Replacements in a minibinder against an Acetobacter esterase

The binder covers a mostly helical surface of an esterase from Acetobacter, where hydrophobic patches lie among charged side chains. It is a 91-residue minibinder that lays two helices across this surface.

Target sequence, possibly one domain of the enzyme: MITNGDIRIPQQLVVLAPELESHVAAFRDAVLNPEDDLGLPSALRWGVAAHIAGWLGDEELAAMYRRVCSVSKDAGFIPEEFPKDLEEILTAYAGKVTNAPRSISRGNIDDLVQAGLNTPQVVALSELIAFVNFECRIRMGLGTMDTMHG

Starting binder, the first baseline: SRRKKEEEEEEEEEELLSKLEKALKKYNKLQLKLLKLLLKMLAKSKSGDPPSEEDLDEVYETMKEIKKVEEEFDEIIEEMIEIEEEEEEEE

This is the structural model for those sequences.
Amino acid sequence: MITNGDIRIPQQLVVLAPELESHVAAFRDAVLNPEDDLGLPSALRWGVAAHIAGWLGDEELAAMYRRVCSVSKDAGFIPEEFPKDLEEILTAYAGKVTNAPRSISRGNIDDLVQAGLNTPQVVALSELIAFVNFECRIRMGLGTMDTMHG
Amino acid sequence: SRRKKEEEEEEEEEELLSKLEKALKKYNKLQLKLLKLLLKMLAKSKSGDPPSEEDLDEVYETMKEIKKVEEEFDEIIEEMIEIEEEEEEEE
């Protein structure tokens, strides 16, 4: 399980953005382990998050998300209303948003809908992708700021 | 003078922290916008209303705005790295 203490914010950022730590924790819970998964199982969410962290070079976070994914009660489960390659479809969208954002078009959202996602699911997936991209940047910023004061 | 140089370095770091704070606030507003979109889409889903093209366009545009703020973040981190490298070379 990912807890509120999994990400650290430099003290200077806590002073400048005091709501950031609780904001990050609230978003993580909302996007990766919501009480209502909206038909997108938590294992799929953690799997996508792990791919994003891996692409961004945060191997510690990627390993943490892979572990949570592998022990999830819904590991490997794809709801029947979706194609069997749903994970690949979600991961491709996440990869485009993460690694090739200038190539993103409205058609990418249309493709998710064509694959069977409803609109709440499209927004939830987009929130997840945005959060993990942000999380990796904050974690990188923490490391950079620590060395600036070394 | 070394004292004046140290004051200039502190000013550069404070400027970067200010830029970072501004970027974090922009990001927070955009995440809140996505949350509002999620709540709107959930409400429409529960009432049986189909998503509109405008709703999907708003998701797309919001994601584009978020990626733009991420670019600002990346630039700030690059500046932080450059300052660290300059300090090491001057030692």
């Amino acid at each position: 399980m990912i807890t509120n203490g999994d990400i650290r914010i430099p003290q200077q950022l806590v002073v400048l953005a005091p709501e950031l730590e609780s904001h990050v924790a609230a978003f993580r819970d909302a996007v990766l382990n919501p009480e209502d998964d909206l038909g997108l199982p938590s294992a799929l969410r953690w799997g996508v998050a792990a791919h994003i962290a891996g692409w961004l070079g945060d191997e510690e976070l990627a390993a943490m998300y892979r572990r949570v994914c592998s022990v999830s009660k819904d590991a490997g489960f794809i709801p029947e209303e979706f194609p069997k390659d749903l994970e690949e479809i979600l991961t491709a969208y996440a990869g485009k948003v993460t690694n090739a954002p200038r190539s993103i078009s409205r058609g990418n959202i249309d493709d998710l809908v064509q694959a069977g996602l409803n609109t709440p699911q499209v927004v939830a997936l987009s929130e997840l992708i945005a959060f993990v991209n942000f999380e990796c940047r904050i974690r990188m910023g923490l490391g950079t700021m620590d060395t600036m004061h070394g | 003078s070394r004292r004046k140089k140290e004051e200039e370095e502190e000013e550069e770091e404070e400027e970067l922290l200010s830029k970072l704070e501004k970027a974090l606030k922009k990001y927070n507003k955009l995440q809140l916008k996505l949350l509002k979109l999620l709540l709107k889409m959930l409400a429409k889903s529960k009432s049986g209303d189909p998503p509109s093209e405008e709703d999907l366009d708003e998701v797309y545009e919001t994601m584009k705005e978020i990626k733009k703020v991420e670019e600002e973040f990346d630039e700030i981190i690059e500046e932080m790295i450059e300052i660290e490298e300059e300090e090491e070379e001057e030692e």

All structures and binding outcomes here are predictions, with no measured affinities behind them.

Problem: What follows from S to N at position 52, in the binder's loop?

Solution: Predicted binding is greatly improved. Neither residue holds a steady contact with the target in this comparison, so local contacts do not explain the gain, though binder Y60 newly meets target I109. This mutant becomes the baseline.

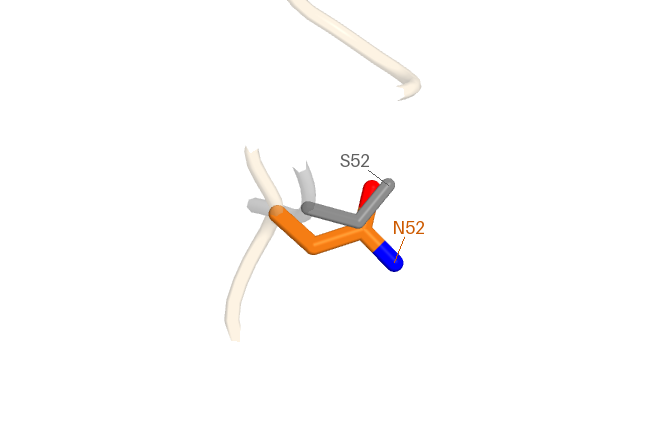
S to N at position 52, with the old side chain gray and the new one orange; target residues, blue in other close-ups, are too distant to appear. Here and below, any dashes link polar atoms that lie close in one sampled model; only those that persist from model to model count as bonds in the text.

Problem: How does the baseline respond to Y to N at position 27, L to K at position 38 and D to I at position 55?

Solution: Together they greatly improve predicted binding. In the first helix, binder L38 rests on target P120 and V123, whereas K38 lies along target L38, V123, A124 and E127 and forms a salt bridge with E127. Lysine's hydrocarbon stem and charged tip plausibly suit this nonpolar patch edged by an acid. In the second helix, I55 reaches target T119, where D55 has no steady partner. Binder N27 keeps tyrosine's contact with target F134. No replacement can be credited alone, and all three enter the baseline.

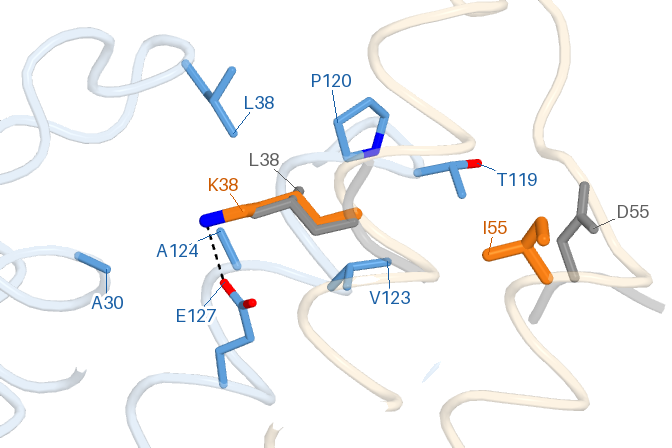
L to K at position 38 and D to I at position 55, with target T119, V123, A124 and E127.

Problem: What does E to D at position 70, in the second helix, do?

Solution: Predicted binding is essentially unchanged. The shorter acid loses its packing against target N133 but retains the salt bridge to target R137, which may matter more. The baseline stays.

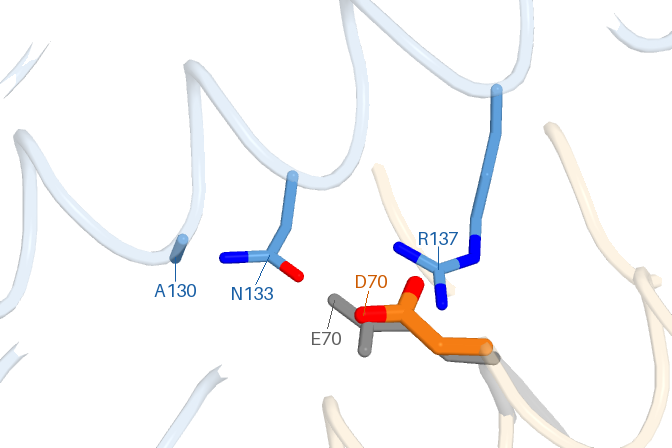
E to D at position 70, with target A130, N133 and R137.

Problem: How does N to S at position 28, in the first helix, fare?

Solution: It leaves predicted binding about the same and is not kept. Serine preserves the hydrogen bond to target H23 while giving up contact with target L20 and F27, so a small polar group appears sufficient.

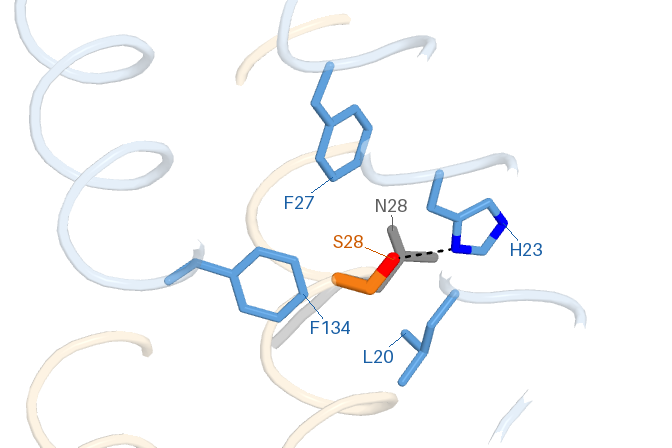
N to S at position 28, with target L20, H23 and F27.

Problem: A mutant combines L to F at position 20, E to P at position 53 and F to L at position 73. What happens?

Solution: Predicted binding is roughly unchanged. Binder F20 keeps target M145 but trades target L16 and L142 for G141. Binder P53 loses a salt bridge to target R106, yet also removes a like charge near target D110. Binder L73 stays against target R137 and leaves L142. Gains and losses may cancel, and the baseline stands.

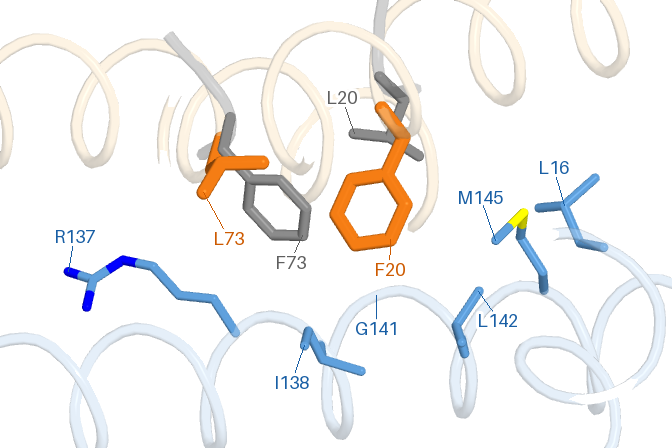
L to F at position 20 and F to L at position 73, with target L16, R137, G141, L142 and M145.

Problem: What is the effect of K to R at position 38?

Solution: Predicted binding holds about level. Arginine covers the same target patch and also pairs with target E127, suggesting that either long, positive side chain serves. The baseline keeps lysine.

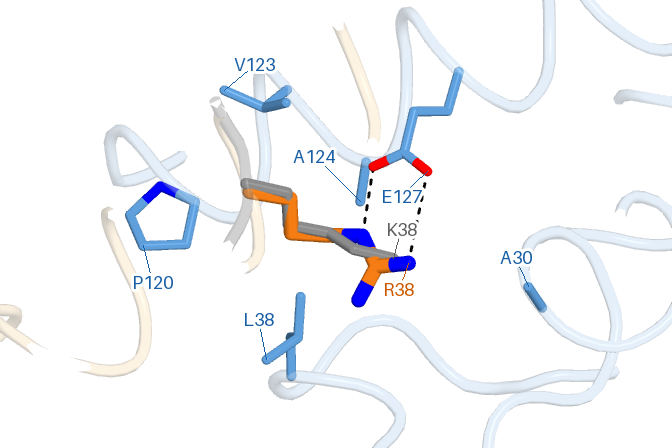
K to R at position 38, with target L38, V123, A124 and E127.

Problem: What comes of Q to Y at position 31, L to Y at position 37 and D to G at position 74?

Solution: Predicted binding is greatly reduced. Binder Y31 keeps glutamine's partners, adding target F131 and a hydrogen bond to the backbone of target A130. Position 37 only grazes target V123 either way. Binder G74 loses the salt bridge to target R137, and glycine tends to destabilize helices. That is a plausible cause, but the tyrosines cannot be excluded. The mutant is dropped.

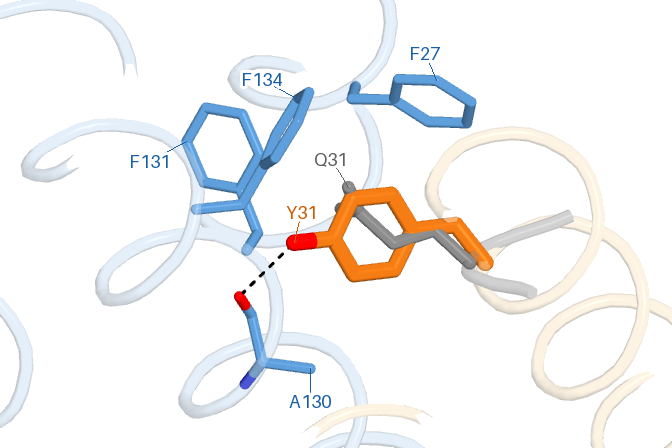
Q to Y at position 31, with target F27, A130, F131 and F134.

Problem: How does Q to N at position 31 compare with the baseline?

Solution: There is little change in predicted binding. The shorter amide still sits on target A130 and F134, and exchanges contact with target F27 for a hydrogen bond to the backbone of target F131, apparently an even trade. Glutamine stays.

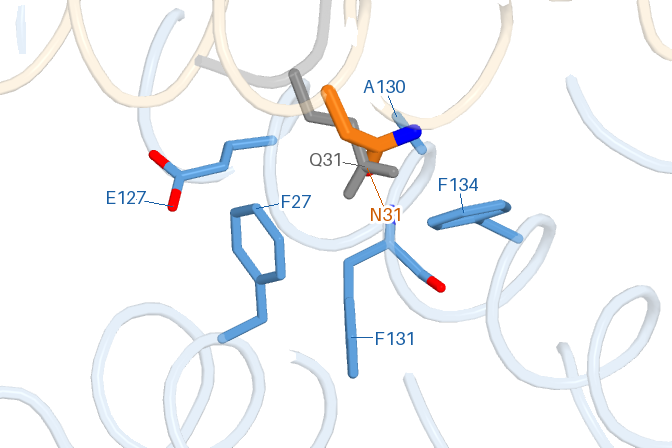
Q to N at position 31, with target F27, A130, F131 and F134.

Problem: What follows from N to S at position 52?

Solution: This reversal reduces predicted binding. In the current baseline, binder N52 touches target T119 and makes a backbone hydrogen bond to it, while serine keeps only the packing. Asparagine may favor a loop shape that presents the backbone well, consistent with its earlier benefit, and it is retained.

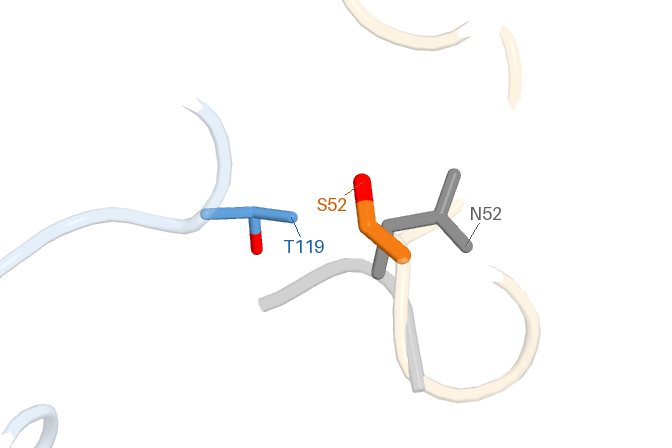
N to S at position 52, with target T119.

Problem: What does F to W at position 73, in the second helix, do?

Solution: Predicted binding is nearly unchanged. The larger ring stays on target R137, hydrogen bonds to its backbone and reaches target F134 and I138. Contacts with target L142 and L16 are lost here or nearby, perhaps offsetting those gains. The baseline keeps phenylalanine.

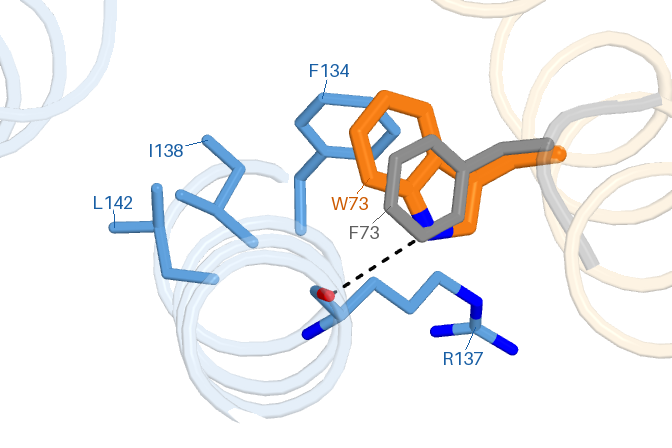
F to W at position 73, with target F134, R137, I138 and L142.

Problem: How does L to N at position 34, in the first helix, fare?

Solution: Predicted binding is reduced, so leucine stays. Both residues lie against target E127, which leaves the drop unexplained locally. Asparagine's poorer helix propensity and smaller nonpolar surface may contribute, as may the lost salt bridge between binder K25 and target E19.

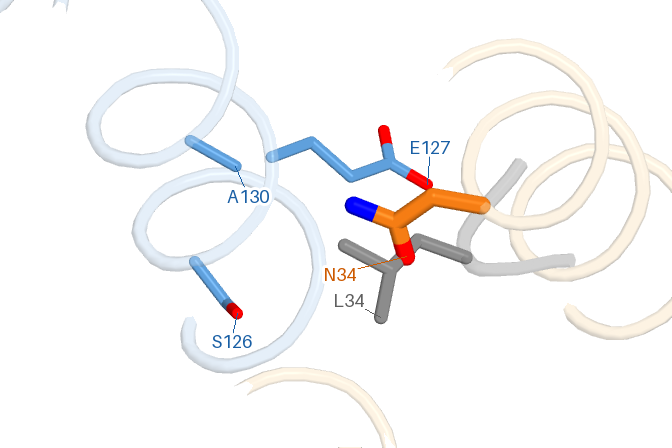
L to N at position 34, with target S126, E127 and A130.

Problem: What is the effect of Y to H at position 60, in the second helix?

Solution: The mutant roughly matches the baseline in predicted binding and is not adopted. Both rings cover target I104, S105, R106 and I109. Histidine adds a hydrogen bond to the backbone of R106, with no evident benefit.

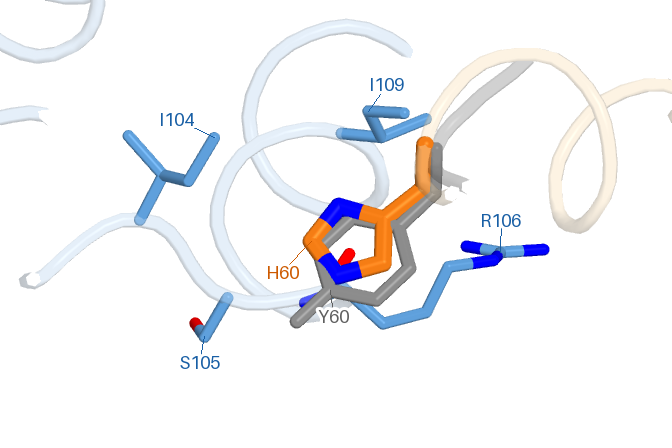
Y to H at position 60, with target I104, S105, R106 and I109.

Problem: What comes of E to R at position 70?

Solution: The replacement reduces predicted binding. Arginine gains hydrogen bonds to the backbone of target V97 and T98, but puts a positive charge beside target R137 in place of a salt bridge. Since aspartate is tolerated here, charge seems more important than length. Glutamate stays.

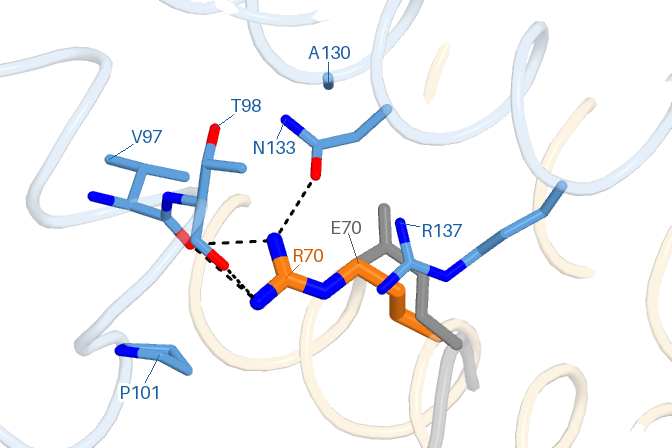
E to R at position 70, with target V97, T98, N133 and R137.

Problem: What does L to Q at position 35, in the first helix, do?

Solution: Predicted binding is effectively unchanged, and the baseline stands. Both residues hydrogen bond to target E127 through their own backbone, so the side chain probably matters little.

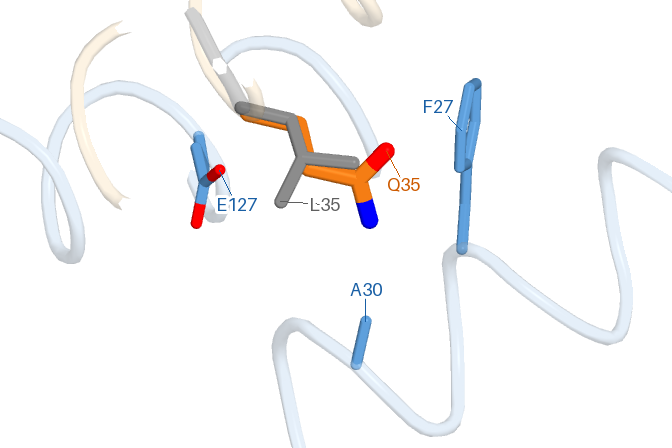
L to Q at position 35, with target F27, A30 and E127.

Problem: A mutant carries L to K at position 20, K to R at position 38 and E to I at position 84. How does it fare?

Solution: Its predicted binding is reduced. Binder K20 keeps target M145 and hydrogen bonds to the backbone of target G141, but leaves target L16 and L142. Binder R38 retains its salt bridge, and binder I84 adds target T147 to M148. Because R38 alone is neutral, suspicion falls on the other replacements, especially a charge among hydrophobic residues at position 20, though neither is isolated. None is kept.

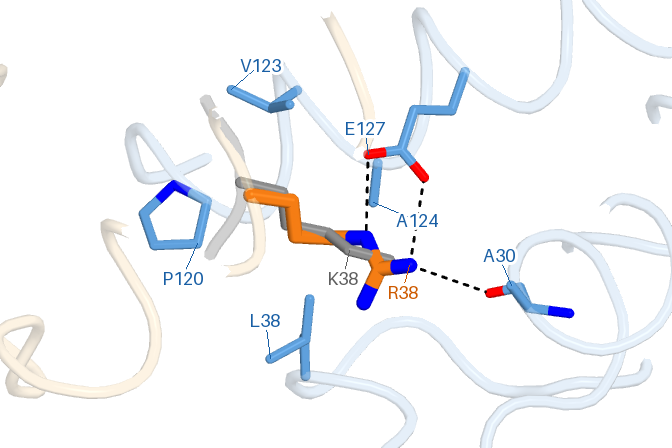
K to R at position 38, with target A30, L38, V123 and E127.

Problem: What follows from L to W at position 17, L to I at position 24 and L to K at position 35?

Solution: Predicted binding remains about the same. Binder W17 extends from target L16 to Q12 and L142, and binder I24 settles against target L13, L20, F134 and I138, which leucine only brushes. Binder K35 loses the backbone hydrogen bond to target E127. These shifts may balance, and the baseline stays.

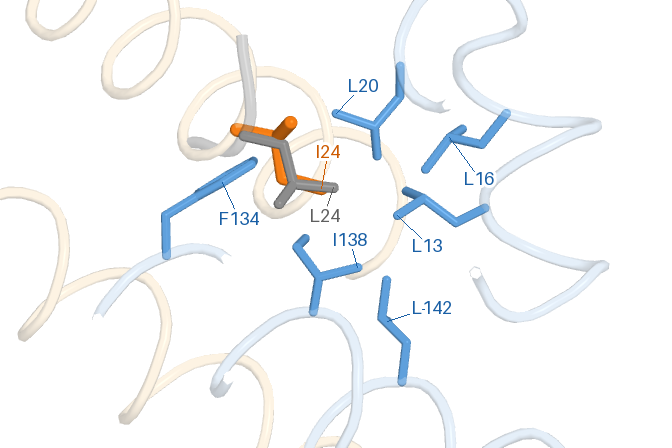
L to I at position 24, with target L13, L20, F134 and I138.

The best design overall carries N27, K38, N52 and I55. Its predicted binding is greatly improved over the start, and its interface is modelled with confidence.

Final binder: SRRKKEEEEEEEEEELLSKLEKALKKNNKLQLKLLKLKLKMLAKSKSGDPPNEEILDEVYETMKEIKKVEEEFDEIIEEMIEIEEEEEEEE

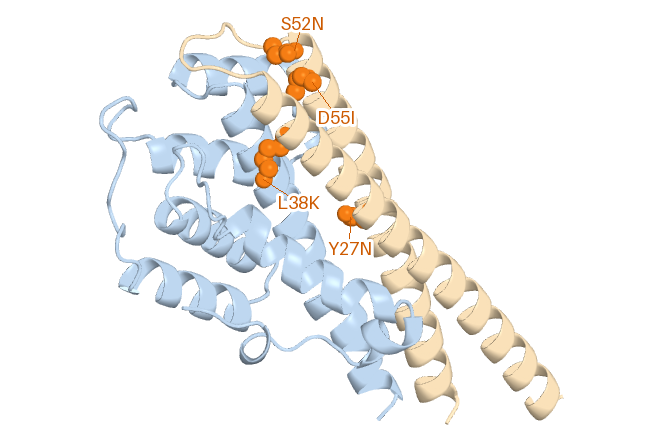
The final complex, with the target pale blue, the binder pale orange and the side chains that differ from the start as orange spheres.

Against this target, the predictions favor asparagine at binder position 52, beside target T119, and leucine over asparagine at position 34. They favor an acid at position 70, and probably at 74, facing target R137. A long, positive side chain at 38 toward target E127 and isoleucine at 55 also appear suitable, although their benefit is seen only as a group with binder N27. Hydrophobic residues at 17, 20 and 73 cover the region around target L16, L142 and M145, where extra bulk brings no clear predicted gain. Position 28 accepts a small polar residue, 31 either amide, and 60 tyrosine or histidine. The predictions disfavor serine at 52 and a positive charge at 70 and, less certainly because other replacements accompany them, glycine at 74 and lysine at 20.